# Designing a minibinder against a DEAD/DEAH box helicase from Alphaproteobacteria

Target helicase sequence: MPLLVHRRCEEPMFSISNSIAYENLMVQAKTAKTSAIRDVLGPSCWIDVEGRGQEKWCPQEGEMLLGMLRQLRQQGVVPDFYIVTPFVVVQDRIREMLRSSGLLDEWVENPFAWVYERVGTVHTVQGREAEAVFFVLGAPNAEQRGARGWAGGRPNLLNVAVTRAKEAVYIIGNRTLWKSAGVFQSLDKLMP

Starting binder sequence: DKLKILILIVIKLHEFKNSLLKAAFGEDIDDDDGDGSDEYKDFKKSINDIMDIIVNLLIKILQ

Every structure here, and every gain, loss or tie in binding, is computed rather than measured.

## Round 1: V10A, H14Y and D52S

With V10A, H14Y and D52S, predicted binding is far weaker than for the parent sequence, here the starting design. In the binder's first helix, A10 only grazes target S186 and L190, where valine packed. Y14 still lies against target P155, G182 and V183 but loses histidine's hydrogen bond to S186. In the second helix, S52 gives up the salt bridge to target K189. Binder N18 also loses its hydrogen bond to the backbone of target G153, so the cost could have several sources.

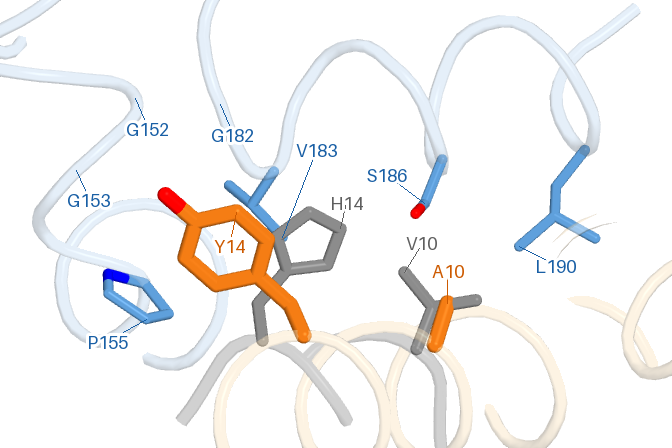
H14Y and V10A near target P155, V183, S186 and L190, with old side chains gray, new ones orange and target residues blue. Each close-up shows one of several predicted models, with close polar atoms joined by dashes; the discussion ignores those that don't recur across predictions.

## Round 2: V10Y, I11H and H14D

Due to V10Y, I11H and H14D, the modelled interaction is severely undermined, and the binder cannot be placed reliably. In the parent sequence, I11 packs against target P155, L158 and N159. A polar ring there, a bulky ring at 10 and a charge at 14 could each disturb this largely nonpolar face.

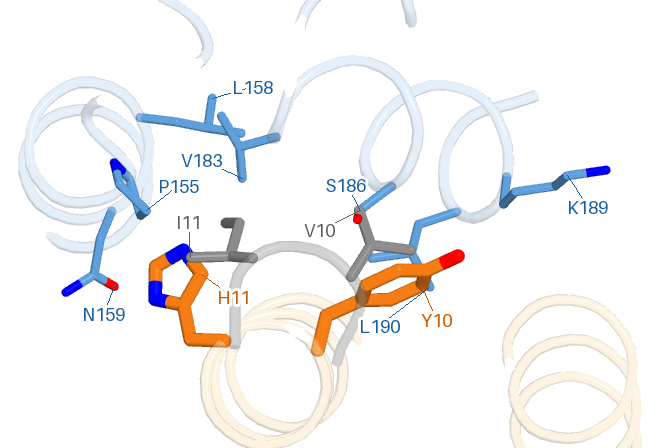
I11H and V10Y with target P155, L158, N159, S186 and L190.

## Round 3: D32N and G34E

The predicted affinity conferred by D32N and G34E roughly equals that of the parent sequence. Both sit in the binder's loop. N32 merely brushes target G149, where aspartate packed, while E34 adds a salt bridge to target R145. An exposed ion pair on a flexible loop may be worth little, or the changes may cancel. Neither is kept.

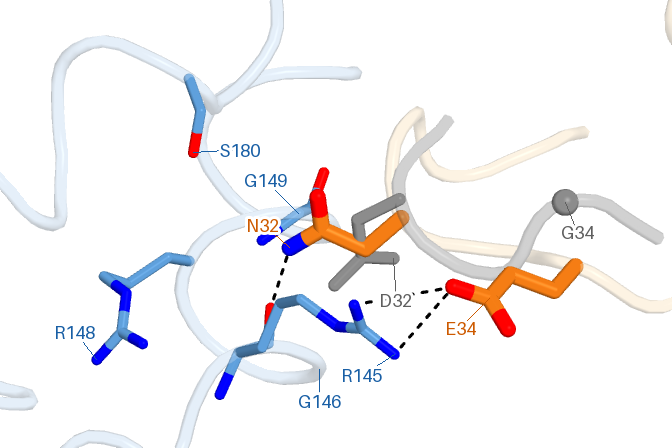
D32N and G34E beside target R145, G146 and G149.

## Round 4: L3I and E15D

Our model estimates that L3I and E15D diminish binding. Near the start of the first helix, I3 leaves target L190 for S44, M191 and P192, while the shorter D15 still touches target P155. Losing the L190 contact may matter, and both new residues also favor a helix less than those they replace.

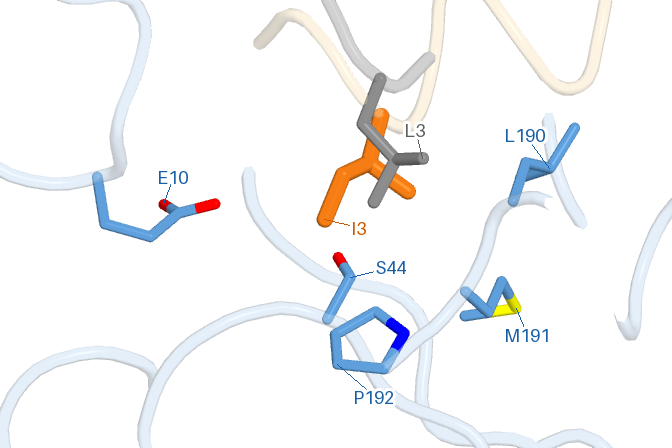
L3I among target S44, L190, M191 and P192.

## Round 5: K4E, I11L and I59Y

Following K4E, I11L and I59Y, predicted binding is greatly reduced. E4 still packs on target V162 but loses lysine's hydrogen bond to the A165 backbone, whose carbonyl needs a donor that glutamate cannot supply. L11 keeps isoleucine's partners and adds target V183. On the second helix, Y59 holds target L190 but releases K189. Binder I7 also slips off V162, and no single change can be assigned the loss.

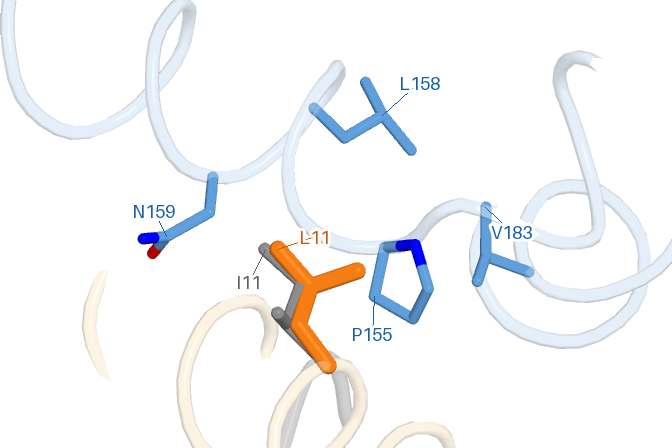
I11L against target P155, L158, N159 and V183.

## Round 6: L6V, V10L and N18H

Set against the parent sequence, L6V, V10L and N18H give much weaker predicted binding. V6 stays on target L190, L10 extends to target V183 and L187, and H18 retains the backbone hydrogen bond to target G153. Yet binder L3 loses L190, and binder H14 loses target G182. I suspect the larger leucine gains its contacts by shifting the helix at its neighbors' expense.

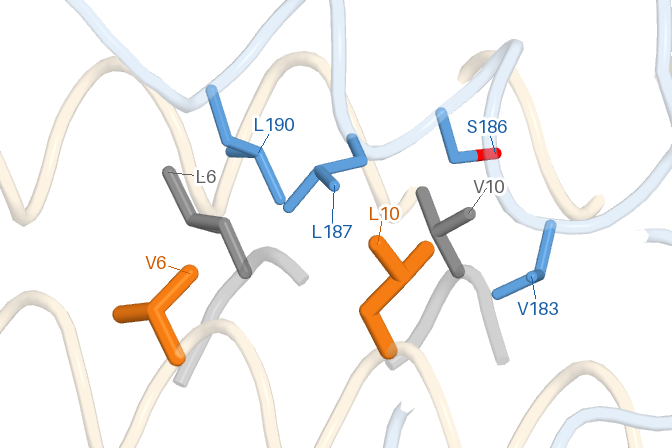
V10L and L6V with target V183, S186, L187 and L190.

## Round 7: L6V, V10L and D33G

Due to L6V, V10L and D33G, the modelled interaction is undermined. V6 and L10 pack as in round 6, and binder L3 and H14 lose the same contacts, which ties that rearrangement to the shared pair. In the loop, G33 gives up only a glancing touch on target R145. The drop is milder than in round 6, suggesting that N18H adds a penalty or D33G offsets one.

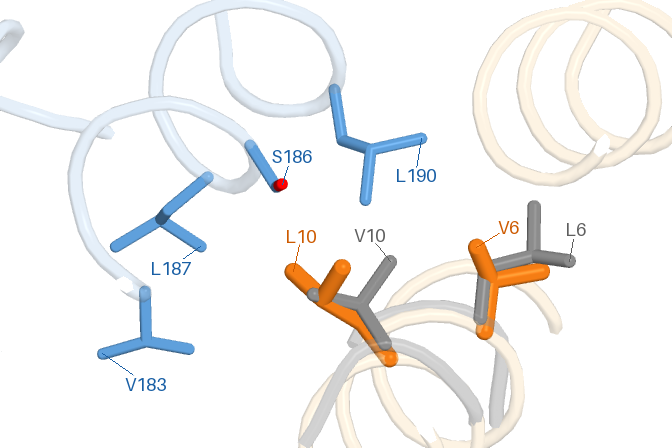
V10L and L6V facing target V183, S186, L187 and L190.

## Round 8: H14E, G36A and D52I

The predicted affinity conferred by H14E, G36A and D52I trails that of the parent sequence by a wide margin, and no dependable pose emerges. Isoleucine cannot reproduce D52's salt bridge to target K189, whereas loop residue G36 had no lasting contact to lose. As in round 2, an acid replaces the ring that covered target P155 and V183, and burying that charge may be costly.

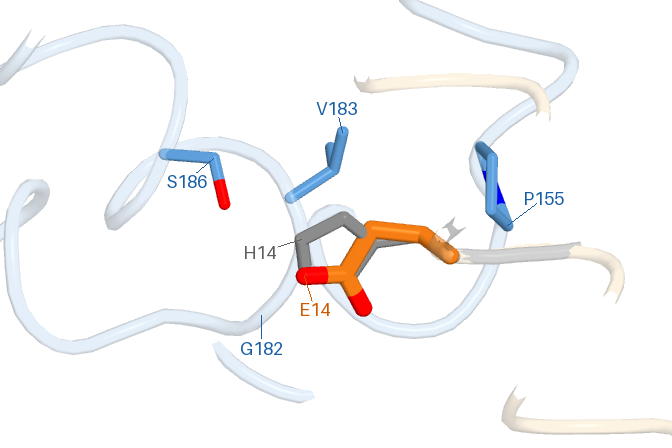
H14E laid onto the parent sequence's pose, near target P155, G182, V183 and S186.

## Round 9: K4Y and D31Q

Our model estimates that K4Y and D31Q leave binding about the same. Y4 packs on target V162 without lysine's hydrogen bond to A165, and Q31 loses the loop's faint contact with target G153 and G182. The hydrogen bond therefore looks dispensable, at least with a ring covering V162. The parent sequence stays.

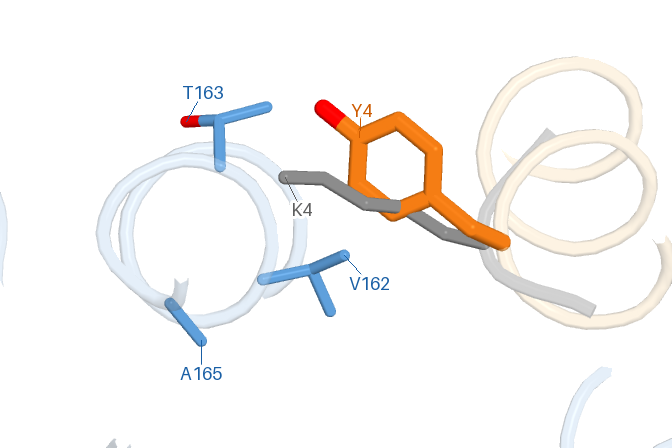
K4Y beside target V162, T163 and A165.

## Round 10: L6I and I11T

Following L6I and I11T, predicted binding is essentially unaltered. I6 takes over leucine's contact with target L190. T11 loses target P155 but still packs on L158 and N159, and its hydroxyl allows a hydrogen bond to N159. This may repay the lost packing, helped by binder I7 reaching L158. Neither change is carried forward.

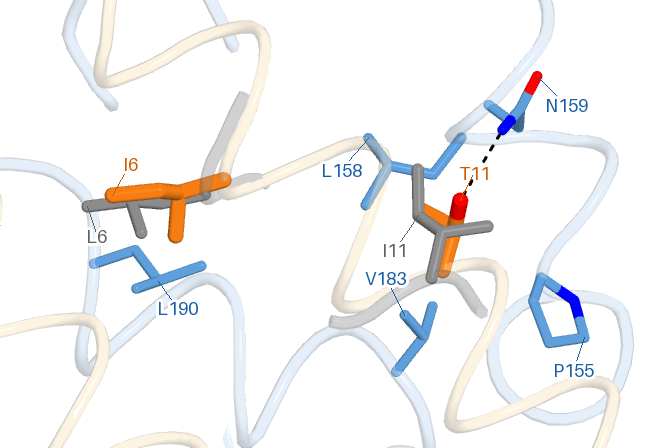
I11T and L6I with target P155, L158, N159 and L190.

## Round 11: L6R, H14Y and D32N

Compared with the parent sequence, L6R, H14Y and D32N give weaker predicted binding. R6 still packs on target L190, and N32 drifts off target G149. This time Y14 hydrogen bonds to both target S186 and the G182 backbone, so the contacts do not readily explain the decline. Placing arginine's charge beside a leucine is one possible cost.

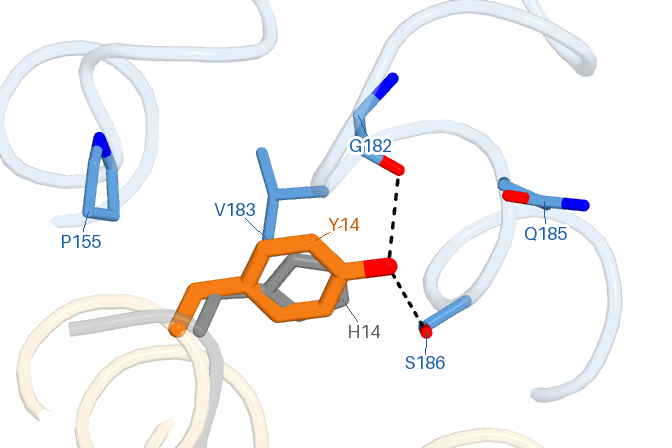
H14Y near target P155, G182, V183 and S186.

## Round 12: K4Y, E15R and V55F

Due to K4Y, E15R and V55F, the modelled interaction is badly undermined, leaving the binder's position uncertain. K4Y was tolerated in round 9, so suspicion falls on its companions. E15R reverses a charge next to target P155, and V55F puts a large ring where the second helix rests on target K189.

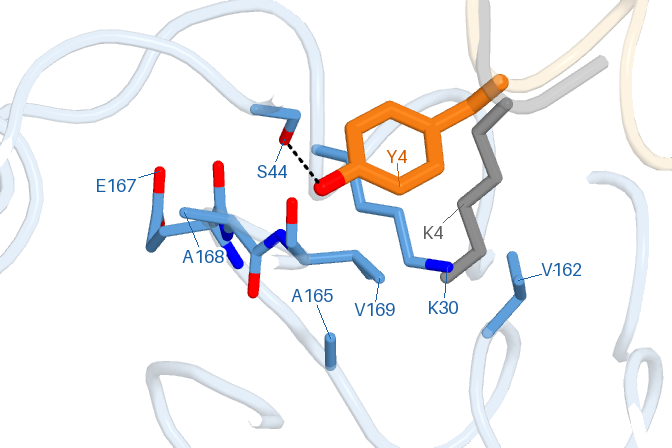
K4Y with target S44, V162, A165 and E167.

## Round 13: V10A and G36V

The predicted affinity conferred by V10A and G36V exceeds that of the parent sequence, and both are carried forward. A10 only skims target S186 and L190, and V36 makes no stable target contact. Binder L62 gains L190, while binder I7 loses target M191. The contacts offer no clear explanation, though alanine may steady the helix and valine may restrict the loop. In hindsight, round 1's loss more likely comes from H14Y or D52S.

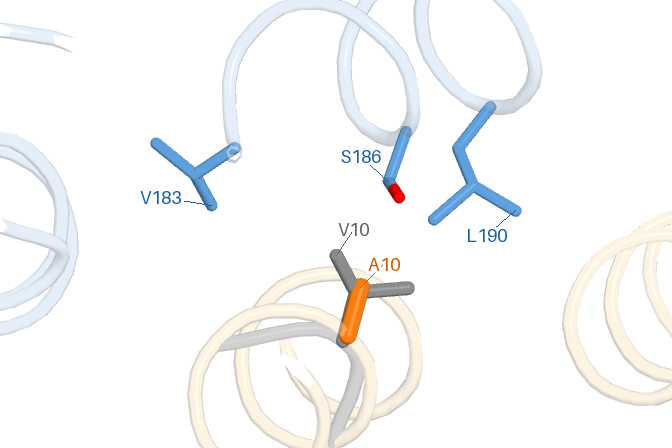
V10A opposite target V183, S186 and L190.

## Round 14: L3Y, A10K and I59L

Our model estimates that L3Y, A10K and I59L sharply diminish binding relative to the new parent sequence, and it finds no trustworthy pose. Position 3 previously packed on target L190, and I59 on target K189. Lysine at 10 fits the poor showing of tyrosine and leucine there, suggesting limited room, although its companions could also contribute.

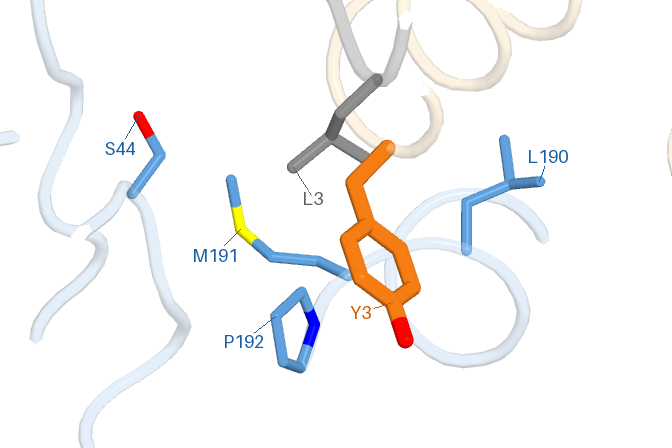
L3Y laid onto the parent sequence's pose, near target S44, L190, M191 and P192.

## Round 15: D1S, H14Y and L62F

Following D1S, H14Y and L62F, predicted binding is markedly reduced. Position 1 stays clear of the target, and F62 loses leucine's contact with target L190. Y14 spreads onto target G153 but loses the hydrogen bond to S186. As in round 1, binder N18 loses its bond to G153 and binder I11 leaves target P155, so tyrosine may be displacing its neighbors in these poses.

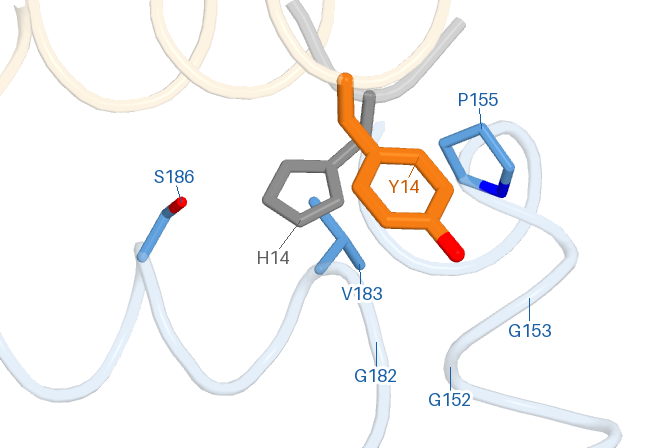
H14Y with target G153, P155, G182, V183 and S186.

## Round 16: L6M, E27P and M51I

Against the parent sequence, L6M, E27P and M51I give stronger predicted binding, and all three are kept. M6 packs on target L190 as leucine did, P27 sits in the loop without a steady target contact, and I51 just reaches target S186. Binder D52 trades its salt bridge for packing on target K189 and a hydrogen bond to Q185, while binder I59 regains L190 and binder L62 leaves it. The second helix may be better seated, or proline may stiffen the loop, but no change is tested alone.

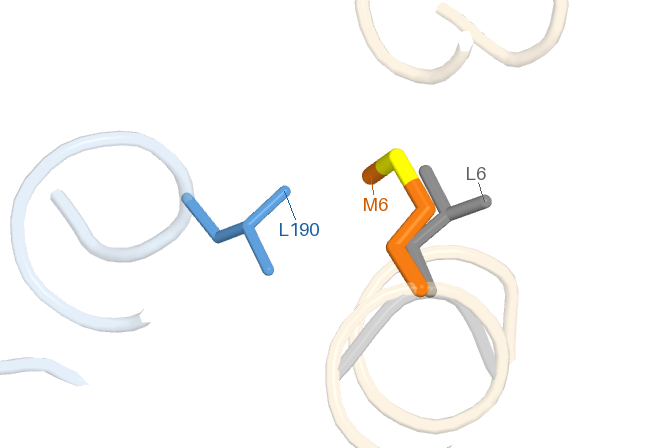
L6M against target L190.

## Round 17: L3F and D33P

Due to L3F and D33P, the modelled interaction is undermined relative to the updated parent sequence. F3 keeps leucine's contacts with target L190 and M191 and adds P192. Position 33 has no lasting target contact before or after. The contacts leave the loss unexplained, though the ring may fit awkwardly or proline may strain the loop.

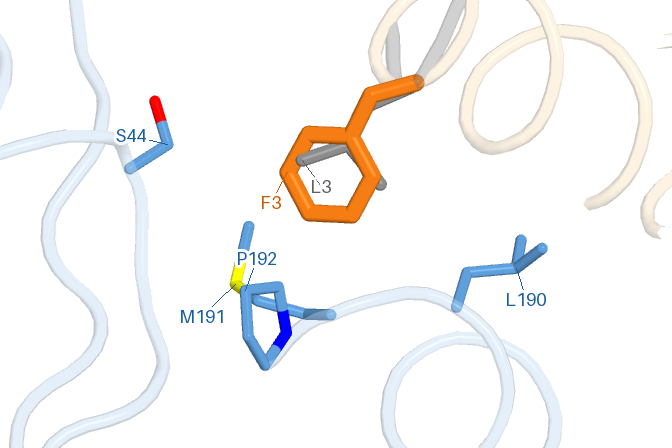
L3F among target S44, L190, M191 and P192.

## The final design

The best design comes from round 16 and carries L6M, V10A, E27P, G36V and M51I. It is predicted to bind far better than the start, with a confidently modelled interface.

Final binder sequence: DKLKIMILIAIKLHEFKNSLLKAAFGPDIDDDDGDVSDEYKDFKKSINDIIDIIVNLLIKILQ

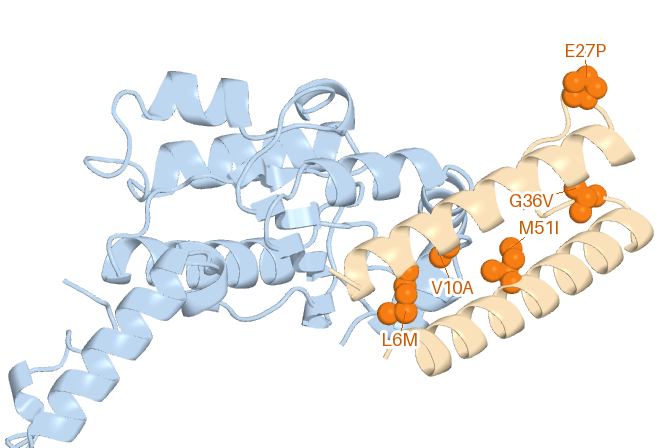
The final complex, with the target pale blue, the binder pale orange and side chains that differ from the start as orange spheres.

## What this target wants

The predictions favor a first helix with aliphatic side chains along the target's nonpolar surface: L3 and M6 on target L190, I7 on V162, L187 and L190, and I11 on P155, L158 and N159. Threonine appears acceptable at 11, and position 10 does best small. Binder H14 supplies both packing and a hydrogen bond to target S186, N18 bonds to the target G153 backbone, and E15 rests on P155. Position 4 covers target V162 with either lysine or tyrosine. On the second helix, the predictions favor aliphatic V55 and I59 against target K189 and L190, with D52 available to Q185 or K189.

Because changes always come in groups, the cautions are inferences. The predictions disfavor anything larger than valine at 10, acids or tyrosine at 14, aromatic rings at 3, 55 and 59, and removing the aspartate at 52. Extra contacts, including a salt bridge from the loop, do not by themselves promise better predicted binding.